# A minibinder against a helix-turn-helix DNA binding domain protein

The starting design is a 73-residue helical minibinder that lays its first two helices against the target, a helix-turn-helix DNA binding domain protein.

Target sequence: MKPISTATLKKRREREGYSQRQLALLCKCTQAAISALECGTMTQCSEDLANQIAKWLRRDVDELFIRNEDSRVARMTNAAGSKRQPVAA

Starting design: SSEEEEELIHAFLDFMHDTGNDDALYAFLNFLDKIEEEGIEGLSVEDLFEKFLSDQGESFKKVFEEFKEYIKN

The predicted pose of the binder on its target:
């Protein structure tokens, strides 16, 4: 899943009163993952992480993230943060 | 035991979130940050909870007692 807006994600976390470290603890992820999503260096995350972030920020996941139509489990063959392009195949 | 301790901490976090005890949730998160910043080590989860509760008012102690009842069933 991809953040709809990195700025909105950051503002929502700040409004809830969580540091990046605290949100990472709540979501059972690294602080680096939260930081990367908020600054845009990580453009994708798992559905599980997106659901956890949305839970703790008291939002529906679709308010914060865009579902990848063709990038679910079947598109995770290259875990280096890139997404396989169907046309490039 | 370390895995069980981590599970108990997350169960308490989830409980406070699910029951709307936001003040307790923020206080516990800030307490955990303080423990890490001060480099306090060797605390069992029970000692961790006792240390946290010693610094809190009666309303938070009630939240923790409700949590203990919740995890019994």
């Amino acid at each position: 899943m991809k953040p709809i807006s990195t700025a909105t994600l950051k503002k929502r976390r700040e409004r809830e009163g969580y540091s990046q470290r605290q949100l990472a603890l709540l979501c059972k992820c690294t602080q680096a993952a939260i930081s990367a999503l908020e600054c845009g260096t990580m453009t994708q995350c798992s559905e599980d992480l997106a659901n956890q972030i949305a839970k703790w920020l008291r939002r529906d996941v679709d308010e914060l993230f865009i579902r990848n139509e063709d990038s679910r489990v079947a598109r995770m063959t290259n875990a280096a943060g890139s997404k396989r392009q169907p046309v490039a195949a | 035991s370390s895995e069980e301790e981590e599970e108990l901490i997350h169960a308490f976090l989830d409980f406070m979130h699910d029951t709307g005890n936001d003040d307790a949730l923020y206080a516990f998160l800030n307490f955990l940050d303080k423990i890490e910043e001060e480099g306090i080590e060797g605390l069992s989860v029970e000692d961790l909870f006792e240390k946290f509760l010693s610094d809190q008012g009666e309303s938070f102690k009630k939240v923790f007692e409700e949590f203990k009842e919740y995890i019994k069933n």

Binder helix 1 runs past the target's Leu26, Lys28, Lys55, Trp56 and Arg58. Helix 2 sets leucines against the target's Tyr18, Leu26 and Trp56, with polar side chains farther along facing target Arg21 and Gln22. All structures and effects described here are model predictions, untested by experiment.

Each candidate is compared with the reference, the best design so far, and its changes carry forward only if it becomes the new reference.

## Helix 1 and the central contacts

The first candidate changes His10 to Tyr and Leu13 to Met. The histidine rests on target Lys28, the leucine on target Leu26. Predicted affinity is higher, and this becomes the reference. Tyr10 keeps the lysine contact, packs on target Leu25 and hydrogen-bonds to its backbone, while Met13 stays on target Leu26. The tyrosine's longer reach may explain the gain, but the two changes are not separated.

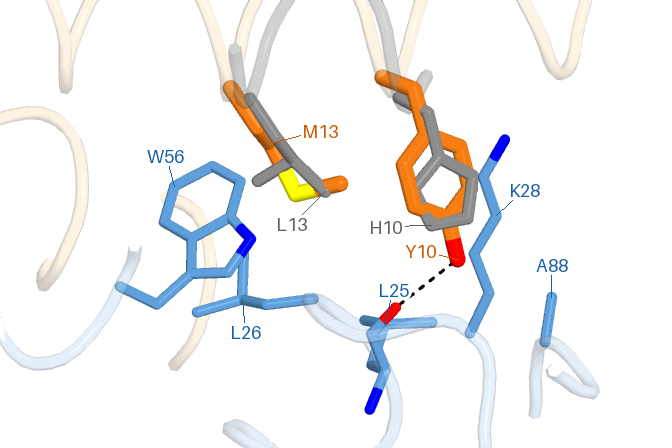
His10 to Tyr and Leu13 to Met near target Leu25, Leu26, Lys28 and Trp56, with old side chains gray, new ones orange and target residues blue. Each close-up shows one of several predicted models, with close polar atoms joined by dashes; the text follows the consensus of the predictions, so the two can differ.

Next, Met13 to Leu, at the contact with target Leu26, is paired with Asp33 to Tyr. The aspartate forms a salt bridge with target Arg21 and a hydrogen bond with target Gln22. The calculation strongly disfavors the pair. Leu13 touches target Leu26 and Trp56, while Tyr33 packs against and hydrogen-bonds to the arginine but leaves the glutamine. Losing the charge pair is a plausible cost.

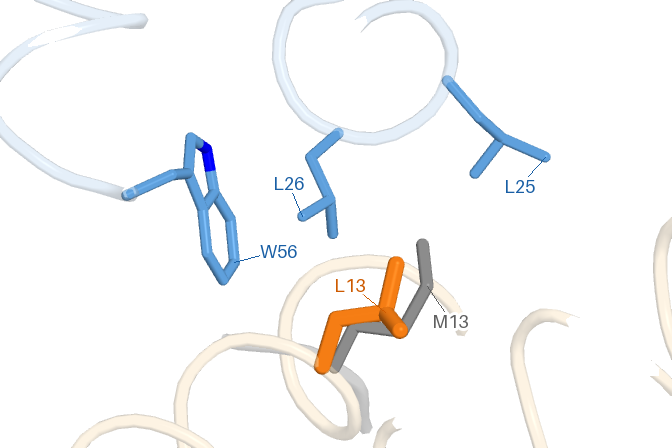
Met13 to Leu beside target Leu25, Leu26 and Trp56.

Leu29 nestles among target Tyr18, Gln22 and Leu26. Changing Leu29 to Trp, along with Asp33 to Arg at the salt bridge, gives much lower predicted affinity. The model finds no reliable placement for the binder. The indole may be too bulky, and the new arginine could repel target Arg21.

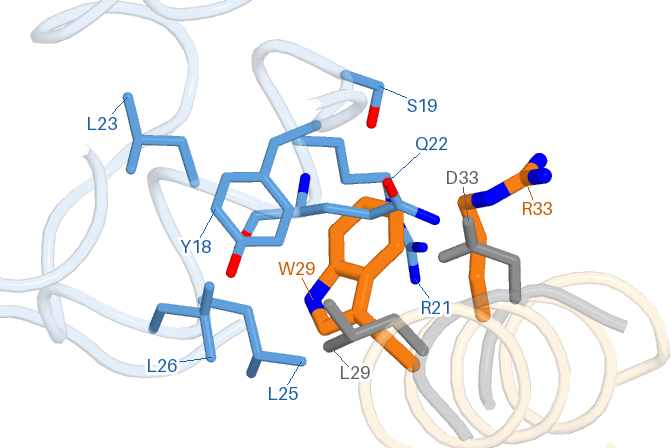
Leu29 to Trp and Asp33 to Arg overlaid on the reference pose, near target Tyr18, Arg21, Gln22 and Leu26.

## The periphery and the target's Tyr18

Phe64 to Tyr alters a helix 4 residue that makes no lasting contact with the target. The change is predicted to be neutral and is not kept. The tyrosine also stays clear of the target, so its hydroxyl presumably adds nothing.

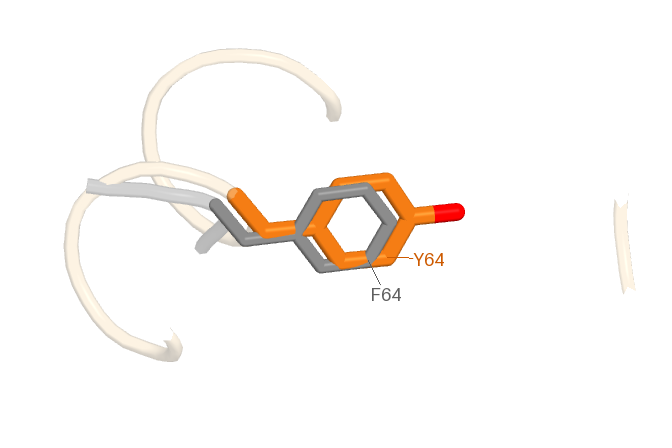
Phe64 to Tyr, with no target residue near enough to show.

On helix 2, Tyr26 packs against target Tyr18 and hydrogen-bonds to the backbone of target Glu16. Tyr26 to His is favored by the calculation and joins the reference. The histidine makes the same contacts, so they do not account for the gain.

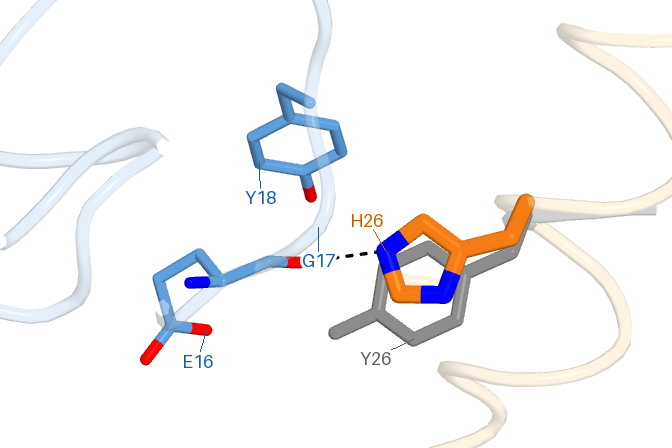
Tyr26 to His beside target Glu16, Gly17 and Tyr18.

## Along both helices

Leu29 to Ile and Asp33 to Ser revisit the leucine on target Tyr18, Gln22 and Leu26 and the aspartate on target Arg21 and Gln22. Together they are predicted to be highly deleterious. Ile29 no longer reaches the tyrosine, nor does binder Leu25, and Ser33 keeps only the glutamine hydrogen bond. Poorer packing and the missing charge could both contribute.

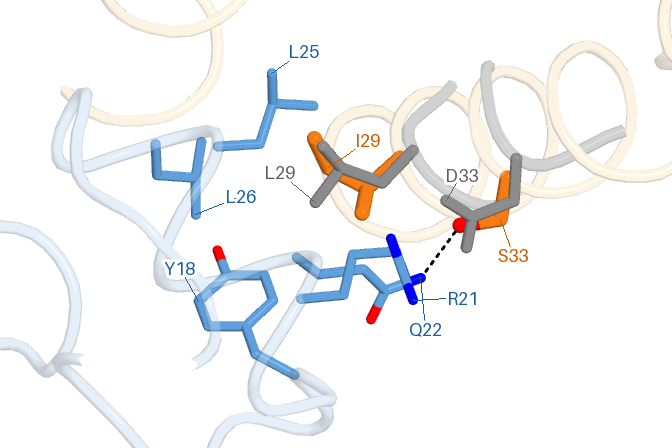
Leu29 to Ile and Asp33 to Ser near target Tyr18, Arg21, Gln22 and Leu26.

With Met13 to His, at the contact with target Leu26, predicted affinity is lower. The histidine touches target Leu25, Leu26 and Trp56, but binder Tyr10 loses its backbone hydrogen bond and its contact with target Leu26. A rigid, polar ring probably suits this greasy patch less well and may displace its neighbor.

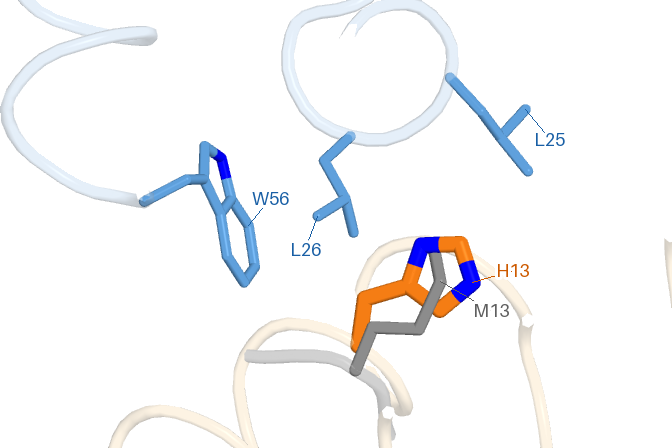
Met13 to His against target Leu25, Leu26 and Trp56.

Asp33 to Asn keeps the shape of the residue facing target Arg21 and Gln22 while removing its charge. The calculation disfavors it. The asparagine only grazes the arginine and loses the glutamine hydrogen bond, which suggests that the carboxylate itself matters.

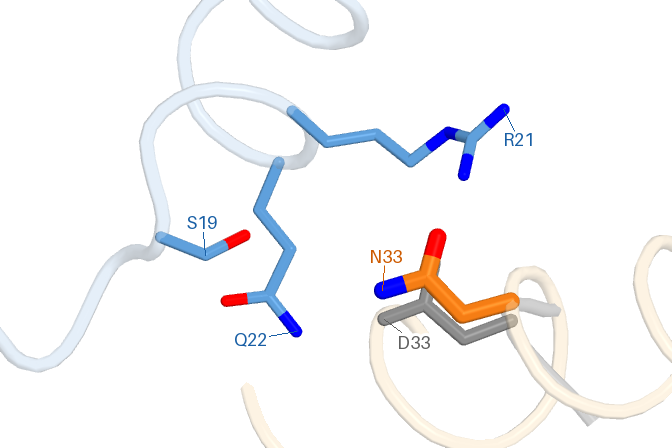
Asp33 to Asn near target Ser19, Arg21 and Gln22.

Leu29 to Tyr puts an aromatic ring where the leucine meets target Tyr18, Gln22 and Leu26. Predicted affinity is far lower, and no dependable binding mode emerges. As this is a lone change, it points to a site that fits leucine closely and lacks room for a large ring.

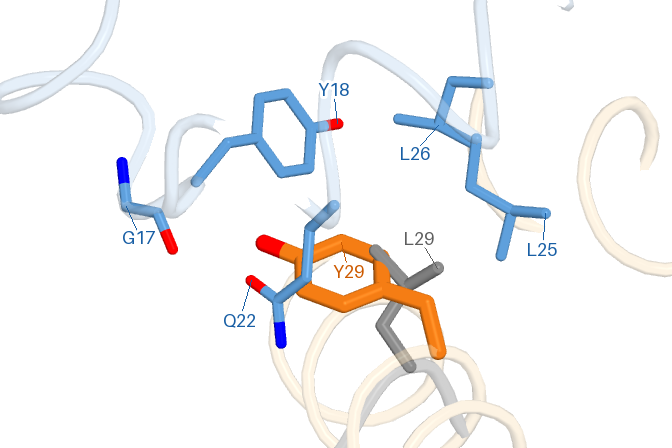
Leu29 to Tyr overlaid on the reference pose, near target Tyr18, Gln22, Leu25 and Leu26.

Farther down helix 2, Glu36 also forms a salt bridge with target Arg21. Glu36 to Pro is predicted to be deleterious. The proline has no persistent target contact and, lacking a backbone NH, may also disturb the helix.

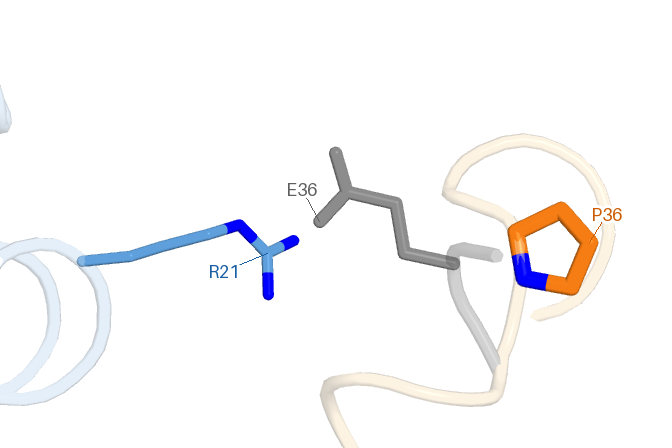
Glu36 to Pro near target Arg21.

Asn30 to Thr comes together with Asp33 to Tyr. Both original residues hydrogen-bond to target Gln22, and the aspartate pairs with target Arg21. This candidate is disfavored by the calculation. Thr30 scarcely reaches the glutamine, while Tyr33 lies on target Arg21, Gln22 and Leu25 and hydrogen-bonds to the arginine's backbone. The added packing apparently fails to repay the lost polar interactions.

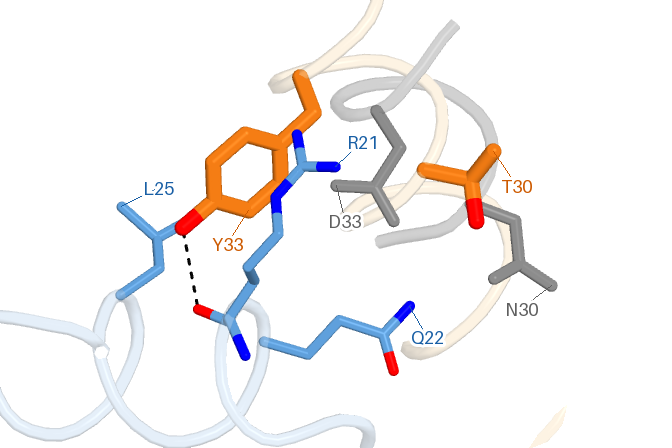
Asn30 to Thr and Asp33 to Tyr near target Arg21, Gln22 and Leu25.

## Around the target's Trp56 and Lys28

Binder Asp14 pairs with target Lys55 and touches target Trp56, while binder Leu25 packs on target Tyr18 and Trp56. Asp14 to Gln with Leu25 to Arg is strongly disfavored by the calculation. Gln14 holds the lysine by a hydrogen bond instead. Arg25 hydrogen-bonds to the tyrosine but sits near target Arg58, and binder His17 loses its packing and hydrogen bonds with that arginine. Charge repulsion is a likely contributor.

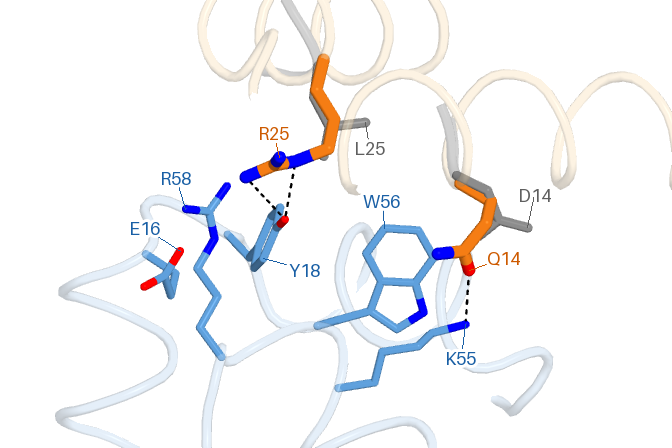
Asp14 to Gln and Leu25 to Arg near target Tyr18, Lys55, Trp56 and Arg58.

Leu25 to Lys alters the same contact with the aromatic pair, and Asn30 to Gly removes the side chain bonded to target Gln22. Predicted affinity is lower. Lys25 packs on and hydrogen-bonds to target Tyr18, but leaves target Trp56 and again brings positive charge near target Arg58. Gly30 hardly meets the glutamine and may loosen the helix, so either change could be responsible.

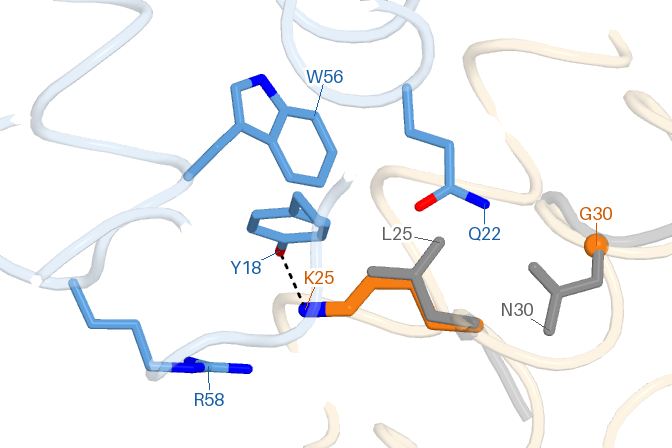
Leu25 to Lys and Asn30 to Gly near target Tyr18, Gln22, Trp56 and Arg58.

Tyr10 to Phe removes the hydroxyl from the residue bonded to the backbone of target Leu25, and Asp14 to Ala trims the partner of target Lys55. The combination is predicted to be deleterious. Phe10 still rests on target Leu26 and Lys28, whereas Ala14 just brushes target Trp56. The hydrogen bond and salt bridge disappear together, so their shares are unknown.

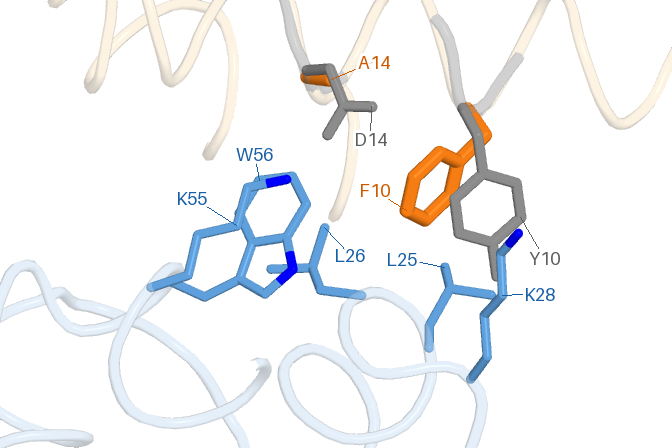
Tyr10 to Phe and Asp14 to Ala near target Leu25, Lys28, Lys55 and Trp56.

## Helix 2 opposite the target's Arg21 and Gln22

Leu29 to Tyr, amid target Tyr18, Gln22 and Leu26, is now combined with Glu36 to Thr at the salt bridge to target Arg21. The calculation heavily disfavors the candidate, which has no trustworthy docked position. Tyr29 alone behaves the same way, so this says little about the threonine.

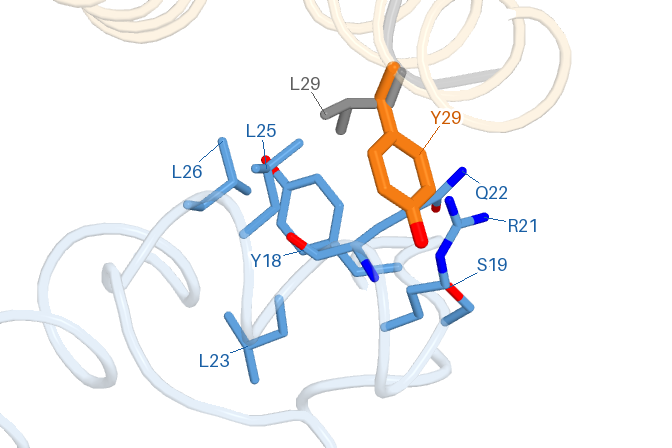
Leu29 to Tyr overlaid on the reference pose, with target Tyr18, Arg21, Gln22 and Leu26.

Asp33 to Tyr is then made alone, replacing the partner of target Arg21 and Gln22. Predicted affinity is much lower. The tyrosine merely packs on the arginine, and binder Glu36 loses its salt bridge too. This change could therefore suffice to explain the earlier result with Leu13, though why the penalty is milder alongside Thr30 is unclear.

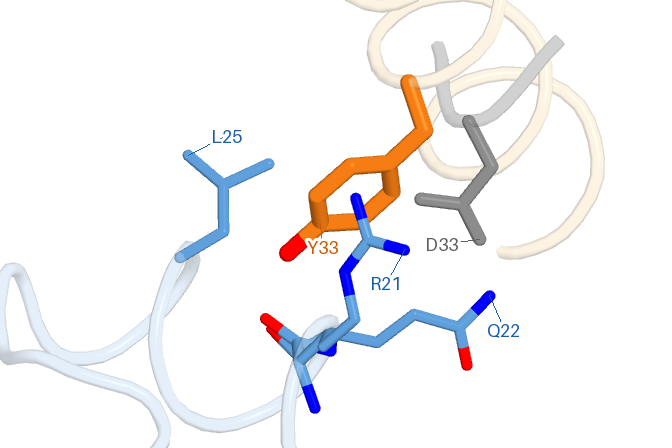
Asp33 to Tyr near target Arg21, Gln22 and Leu25.

## Packing positions and the binder's far side

Tyr10 to Asp replaces the ring lying on target Leu25, Leu26 and Lys28, while Leu25 to Ala shortens the binder's contact with target Tyr18 and Trp56. The pair is predicted to be severely deleterious. Asp10 gains a salt bridge with the lysine, and Ala25 makes no stable contact. An exposed charge pair seems a poor trade for the packing lost at both sites.

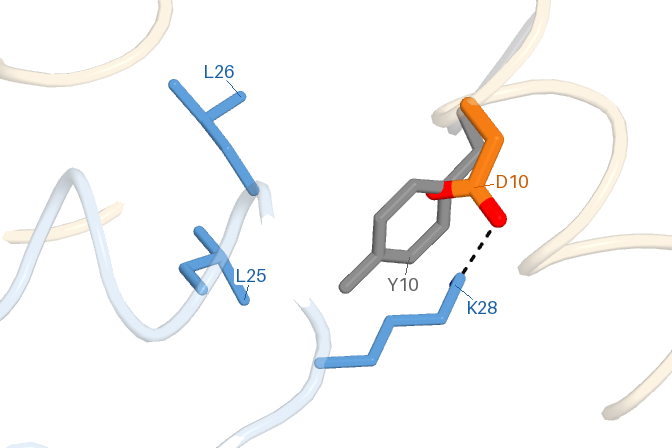
Tyr10 to Asp near target Leu25, Leu26 and Lys28.

Glu58 to Gly, in a binder loop, accompanies Ser59 to Arg in helix 4. Neither original residue has a sustained target contact. The calculation favors the pair, and it becomes the reference. The new residues also stay off the target, so contacts offer no explanation; an effect on the binder's own fold or charge is possible.

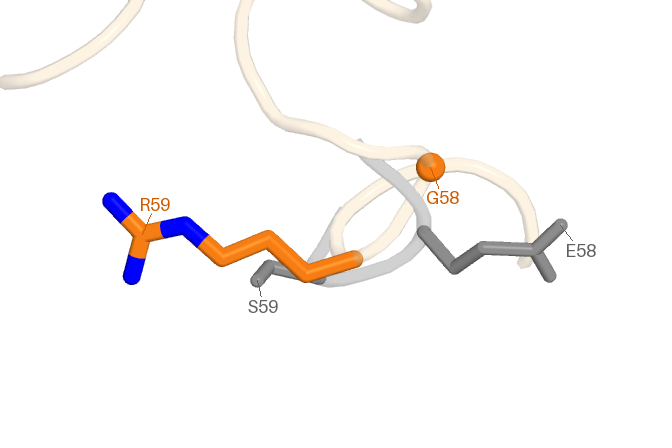
Glu58 to Gly and Ser59 to Arg, with no target residue close enough to draw.

## What the target wants

The best design overall carries Tyr10, Met13, His26, Gly58 and Arg59. Its modelled interface is confident, and its predicted affinity is far higher than that of the start.

Final design: SSEEEEELIYAFMDFMHDTGNDDALHAFLNFLDKIEEEGIEGLSVEDLFEKFLSDQGGRFKKVFEEFKEYIKN

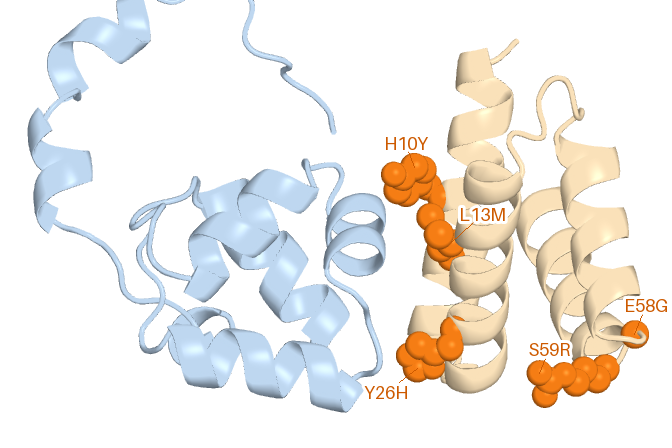
The whole final complex, with the target pale blue, the binder pale orange and side chains that differ from the start as orange spheres.

The predictions favor a nonpolar center, with binder Met13, Leu25 and especially Leu29 covering the target's Tyr18, Leu26 and Trp56. Beside it they favor Tyr10, which combines packing with a backbone hydrogen bond, and histidine over tyrosine at binder position 26.

Around the rim, the favored design sets binder Asp14 against target Lys55, and binder His17 and Asp22, neither of them varied, against target Arg58. Binder Asn30 and Asp33 hydrogen-bond to target Gln22. Aspartate is preferred to every alternative tried at 33, although the final model no longer shows either it or Glu36 in a salt bridge with target Arg21.

The calculations argue against large aromatics at binder position 29, tyrosine or loss of the acid at 33, histidine at 13 and proline at 36. On the evidence of paired changes only, they also discourage positive charge at binder position 25 and shrinking the side chains at 10 and 25.